# Designing a minibinder against a Dabb family protein

How can a binder cover nonpolar surface while accommodating charges of both signs around it? This site on a Dabb family protein from Tenacibaculum maritimum poses that problem, mixing proline, leucine and phenylalanine with lysines and glutamates.

Target sequence: MNHELLEGKIRHIVLFKFKESITTSERNEVIKRFTDLRNTTKNGKKYIHSIEYGNQNSKEGVDKDYEIAFLVTFNSLADRDYYVGKPFLTAPGTFDPQHDAFKNFVGPFLDLENANGGVLVFDYVLKY

Starting binder: LREFTPLQFDLFVGGTRFLVANSSDRARLKEKLRLAEGHIKSTKSPDRLAEYKSVYEMVKEKLA

Co-folded model of the target and the binder:
């Protein structure tokens, strides 16, 4: 990865904790649907730079039970805002409907009642 | 029950509607009914109360 080519891009980190009842097949469907979002469009054109993911494997004991991380990279703050959508952008045509549908799909699989909330989102502008 | 953040609330409500529309898994639907009832009892937000009642009735109808 050449960080000079990525400087200024927006990194959007998403961590999930699934409910205990979620099967391996359902977990794999979440991964497939999330990574397939790389093909979604804004004004008819793909706008997501990349989506990467991996399973949590730190042994340091501060993972807060999150199981999996997704890293979405955007070319601009505006593209990130279009992707995130609700509650910040709600008018039809102002946000990505494919990501909105993904949120509705994944919601039942997440352990939202967990003390840590089942989802964590952390965004930054890439500097180095 | 603990009040959700805005994201968690959206995921809970939108996810419950998705489950009702796309699944006949009675155990998961019953869990959603129980959680919606708990949130109805604990929320201090009138706007969220209306949403929780809406999804509660949708799940209840699906399970009928």
């Amino acid at each position: 990865m050449n960080h000079e080519l990525l400087e200024g891009k927006i990194r959007h980190i998403v961590l999930f904790k699934f409910k205990e009842s979620i099967t391996t097949s359902e977990r794999n469907e979440v991964i497939k649907r999330f990574t397939d979002l790389r093909n979604t469009t804004k004004n008819g054109k793909k706008y997501i730079h990349s989506i990467e993911y991996g399973n949590q494997n730190s042994k340091e004991g501060v993972d807060k039970d999150y199981e999996i991380a997704f890293l979405v990279t955007f070319n601009s703050l505006a593209d990130r805002d279009y992707y995130v959508g609700k509650p910040f952008l709600t008018a039809p045509g102002t946000f990505d409907p494919q990501h909105d549908a993904f949120k509705n799909f994944v919601g039942p699989f997440l352990d939202l009642e967990n003390a840590n909330g089942g989802v964590l989102v952390f965004d930054y502008v890439l500097k180095y | 029950l603990r009040e959700f953040t805005p994201l968690q609330f959206d995921l809970f409500v939108g996810g419950t509607r998705f489950l009702v529309a796309n699944s006949s898994d009675r155990a998961r639907l019953k869990e959603k009914l129980r959680l919606a009832e708990g949130h109805i009892k604990s929320t201090k937000s009138p706007d969220r109360l209306a949403e929780y009642k809406s999804v509660y009735e949708m799940v209840k109808e699906k399970l009928a």

All structures and changes in binding described here are predictions, not measurements. Each step applies swaps to the reference, the best design so far. Target residues are always identified as such; all others belong to the binder.

## Step 1: L11M + F18D

In helix 1, L11 rests against target K103, G107 and L112, and F18 against target N104 and F105. How do methionine and aspartate compare?

Result: The pair scores about level with the reference and is not kept. M11 meets target G107 and L110, while D18 retains only target N104.

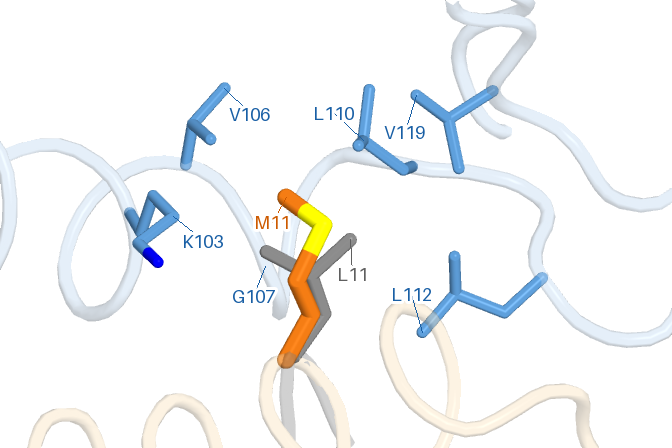
L11M near target K103, G107, L110 and L112, with the old side chain gray, the new orange and target residues blue. Only one of the repeated predictions is pictured each time, with dashes for its possible hydrogen bonds; the text goes by what most predictions agree on, which may be fewer bonds.

## Step 2: E31Q

E31, in helix 2, forms a salt bridge with target K19. What follows from neutralizing it?

Result: The swap is computed to be unfavorable. Q31 hydrogen-bonds to target K19, but R2, F4 and H39 lose contacts with target E113, which may matter more than the charge itself.

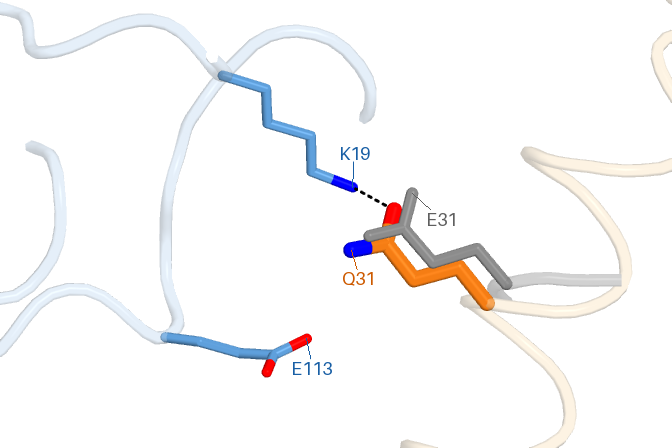
E31Q with target K19 and E113.

## Step 3: Q8L

Q8, in helix 1, hydrogen-bonds to the backbone of target G117. How does leucine fare?

Result: It scores far below the reference, with no reliable binding pose. Leucine's side chain cannot hydrogen-bond, suggesting that this polar link helps position the binder.

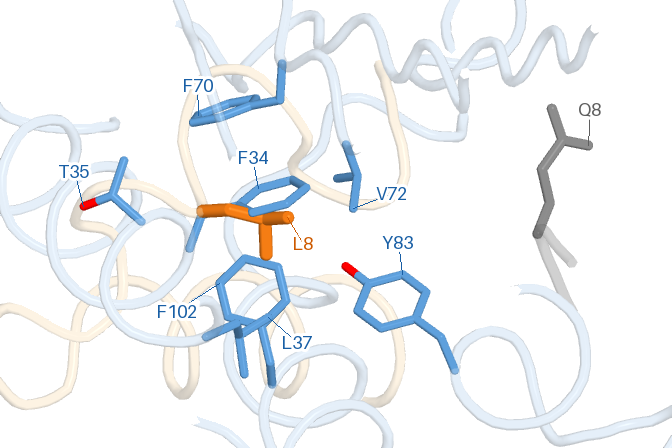
Q8L overlaid on the reference pose, with target F34, F70, Y83 and F102.

## Step 4: F12W + E31R

F12, in helix 1, grazes target L112, while E31 pairs with target K19. What do a larger ring and a reversed charge bring?

Result: Together they are computed to be strongly unfavorable. W12 lies against target L112 and hydrogen-bonds to target E113, but R31 finds no stable partner, and L11 and H39 each lose a contact. Either swap could be responsible.

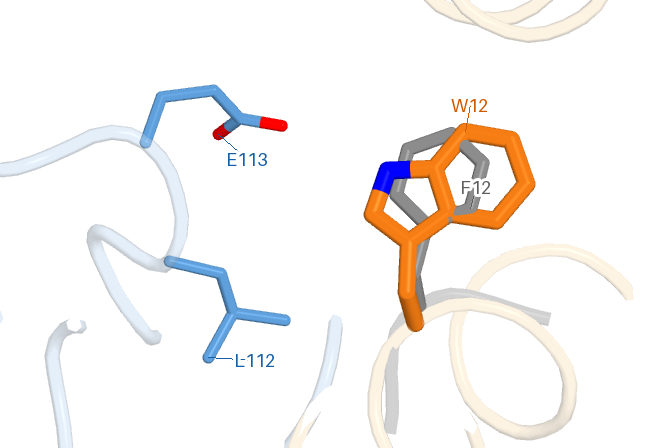
F12W beside target L112 and E113.

## Step 5: R2L + D10E

Loop residue R2 hydrogen-bonds to the target backbone at L112, E113 and N114, while D10 in helix 1 pairs with target K103. What happens with leucine and glutamate?

Result: The variant falls far below the reference and cannot be placed with confidence. Losing arginine's hydrogen bonds is a plausible cause, though the longer acid may contribute.

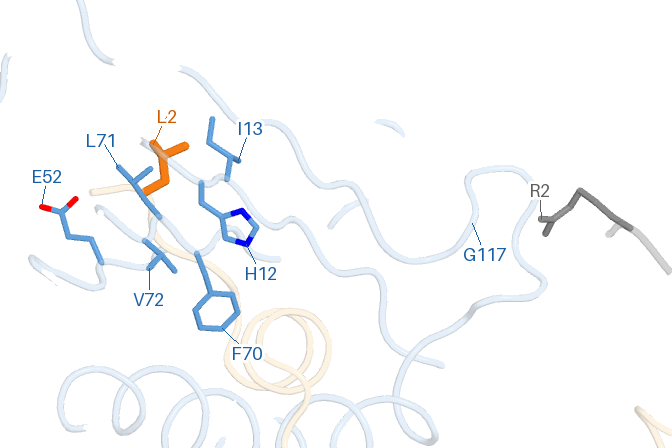
R2L overlaid on the reference pose, with target H12, E52, F70 and G117.

## Step 6: L7M + E31N

L7, in helix 1, contacts target V119, and E31 pairs with target K19. How do methionine and asparagine perform?

Result: The combination is computed to be roughly neutral, and the reference stays. M7 shifts to target P87, N31 only brushes target K19, and L11 leaves target G107. The salt bridge therefore seems dispensable in this combination.

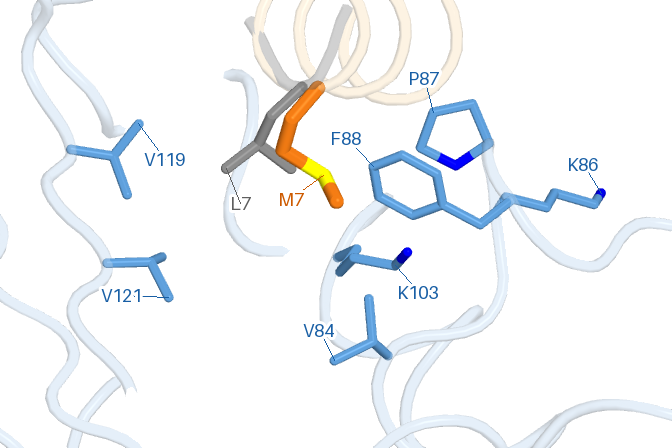
L7M among target P87, K103 and V119.

## Step 7: G15Y

G15, in helix 1, lightly touches target N104, G107 and P108. What does adding an aromatic side chain do?

Result: The design scores far below the reference and has no dependable pose. The helix probably approaches the target too closely here to admit a ring.

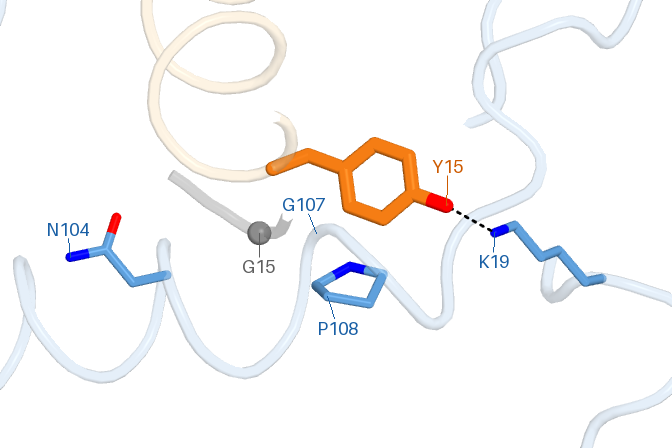
G15Y with target N104, G107 and P108.

## Step 8: L11V + L19H

L11 contacts target K103, G107 and L112; farther along helix 1, L19 covers target P108. How are valine and histidine received?

Result: The pair is computed to be highly unfavorable, leaving the pose uncertain. Valine is shorter and less suited to helices, and histidine is more polar, so either might disrupt packing.

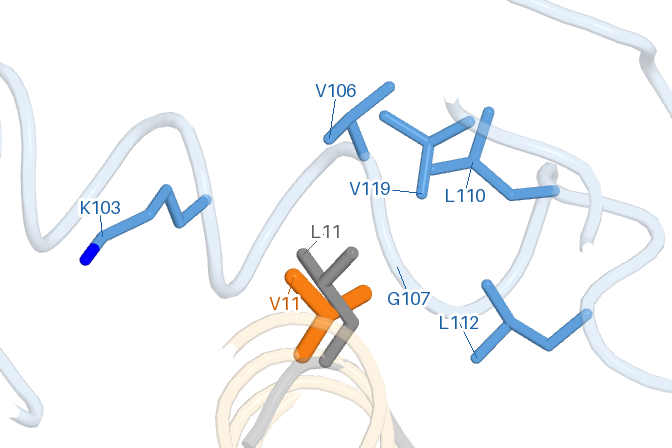
L11V near target K103, G107 and L112.

## Step 9: F12K

F12 makes only glancing contact with target L112. What if it becomes lysine?

Result: This variant scores far below the reference, without a convincing pose. So slight a contact does not explain the drop; perhaps the ring supports the binder's own fold.

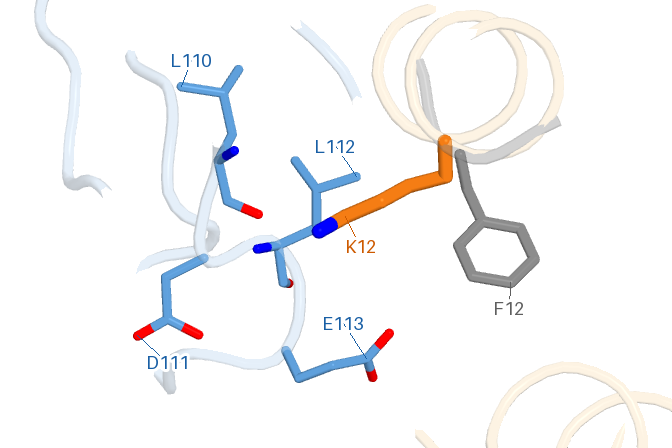
F12K overlaid on the reference pose, with target D111, L112 and E113.

## Step 10: L11V + K32Q

L11 sits against target K103, G107 and L112. K32, in helix 2, touches target P108 near the like charge of target K19. Where do valine and glutamine leave the design?

Result: It lands far below the reference, with no trustworthy pose. L11V, shared with step 8, is the natural suspect, but neither step isolates it.

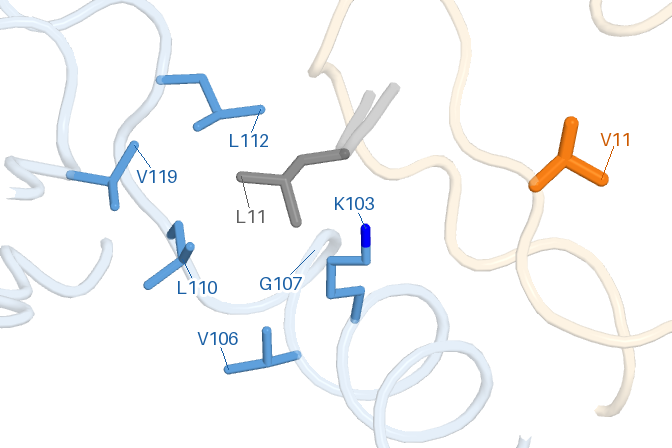
L11V overlaid on the reference pose, with target K103, G107 and L112.

## Step 11: F4Y + R28K

Loop residue F4 lies against target L112 and E113. R28, in helix 2, bonds to the backbone of target S21 and pairs with target E26. What do these conservative swaps yield?

Result: The pair scores above the reference and replaces it. Y4 adds a hydrogen bond to target E113, while K28 keeps only the salt bridge. D10 switches from target K103 to target K86, and H39 loses its hydrogen bond. The tyrosine hydroxyl may help, but the two effects are not separated.

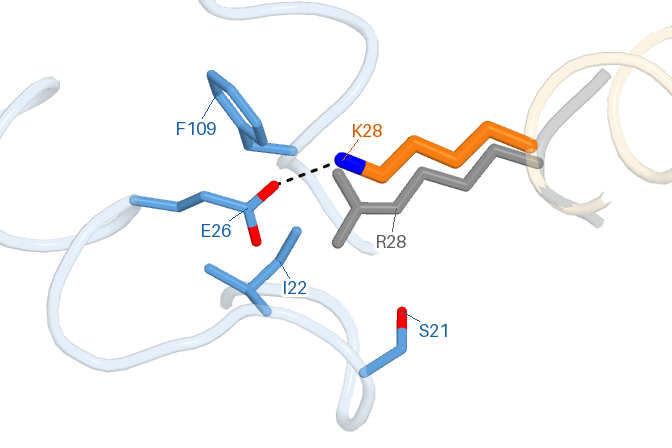
R28K with target S21, E26 and F109.

## Step 12: K28R + H39R

K28 pairs with target E26, and H39 in helix 2 now scarcely reaches target E113. What if both become arginine?

Result: The change is computed to be favorable, and both swaps carry forward. R28 regains its backbone bond to target S21, and R39 forms a salt bridge with target E113. Arginine's reach and multiple hydrogen-bond donors plausibly suit both positions.

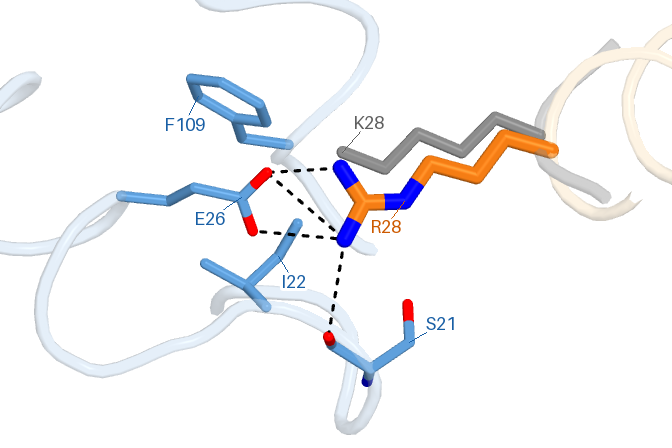
K28R beside target S21, E26 and F109.

## Step 13: F18E

F18 covers target N104 and F105. How does glutamate compare?

Result: It scores below the reference. E18 keeps target N104 but loses target F105. Lost aromatic packing may be the cost, although D18 loses the same contact without a net penalty alongside L11M, so the explanation is incomplete.

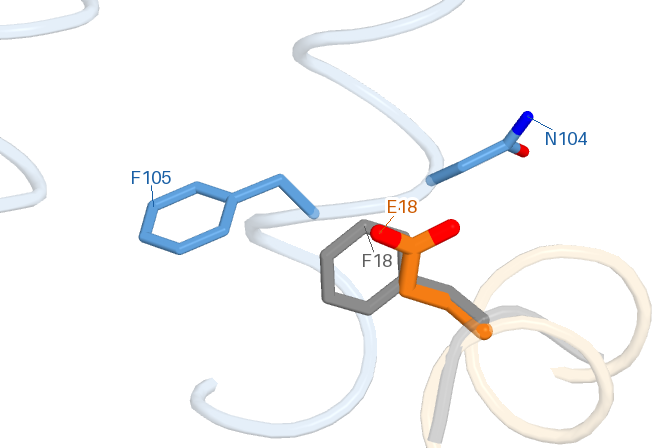
F18E with target N104 and F105.

## Step 14: L7M + E31P

L7 touches target V119, and E31 pairs with target K19. What happens when methionine comes with proline?

Result: This pairing is computed to be strongly unfavorable. M7 merely skims the target, P31 has no lasting contact, and R28 loses its bond to target S21. Since L7M is tolerated in step 6, distortion of helix 2 by proline seems the likelier cause.

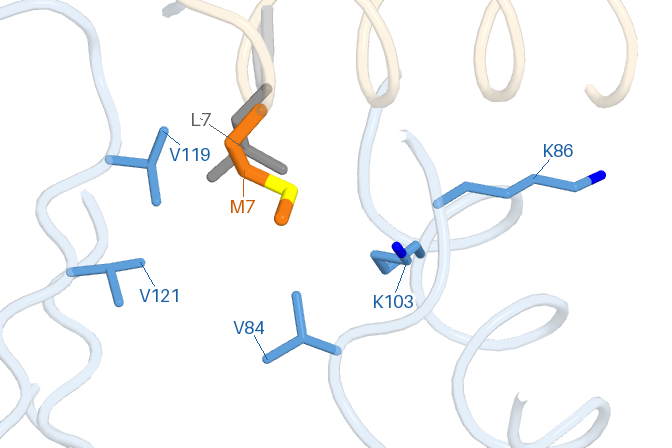
L7M near target V84, K86, K103 and V119.

## Step 15: K32W + R39K

K32 lies near the positive target K19, and R39 pairs with target E113. How do tryptophan and lysine fare?

Result: The design scores far below the reference. Yet W32 presses against target K19 and P108, and K39 preserves the salt bridge, so the contacts do not account for the loss.

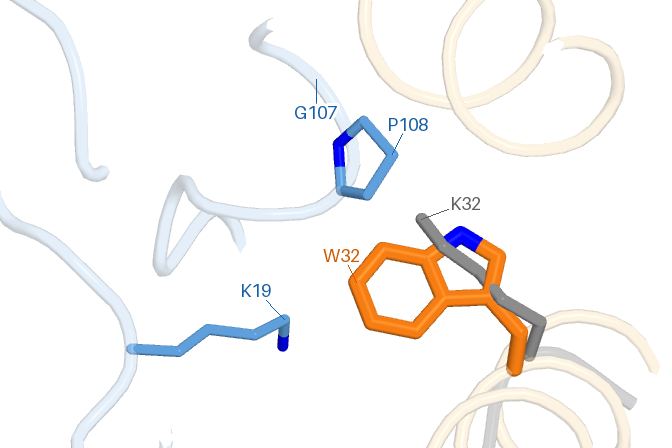
K32W with target K19, G107 and P108.

## Step 16: K32H

K32 still sits close to the like charge of target K19. What does histidine do here?

Result: The swap is computed to be favorable and joins the reference. H32 hydrogen-bonds to target K19 and rests on target P108, while R28 gains contact with target F109. A mostly neutral histidine probably relieves repulsion while accepting a hydrogen bond.

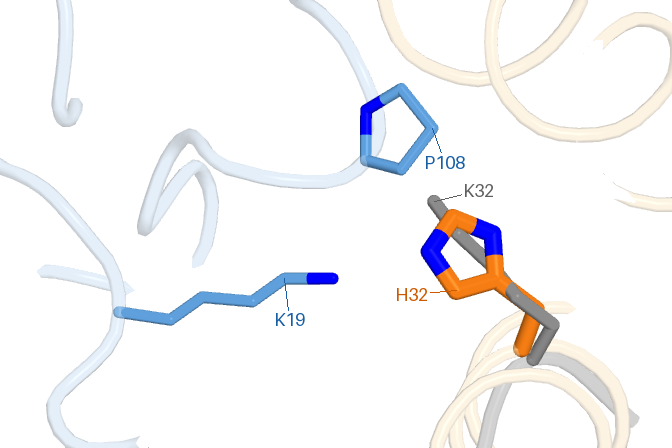
K32H beside target K19 and P108.

## F4Y + K32H + H39R

The best design carries these three swaps, with R28 restored. It scores far above the start and has a confidently predicted interface.

Final binder: LREYTPLQFDLFVGGTRFLVANSSDRARLKEHLRLAEGRIKSTKSPDRLAEYKSVYEMVKEKLA

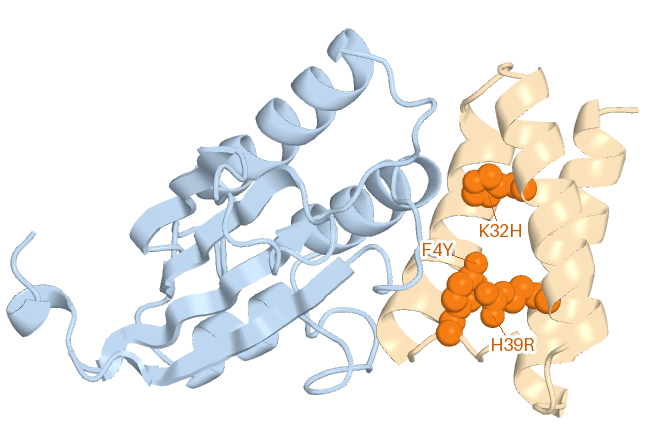
The final complex, target pale blue and binder pale orange, with the side chains changed by F4Y + K32H + H39R as orange spheres.

## What this target wants from a binder

The predictions favor a nonpolar face on helix 1, with L7, L11, F18 and L19 covering the target's K103 to P108 stretch, L112 and V119. They also favor keeping G15 small, F12 nonpolar and Q8 able to bond to the backbone of target G117.

Around that face, they favor polar partners for the target's charges: Y4 and R39 for target E113, R28 for target E26, D10 for target K86, and E31 and H32 for target K19.

The clearest swaps to avoid are Q8L, F12K and G15Y, followed by E31Q and F18E. Valine at 11, arginine or proline at 31, and the pairs R2L + D10E and K32W + R39K also look unfavorable, though that evidence comes only from combined swaps.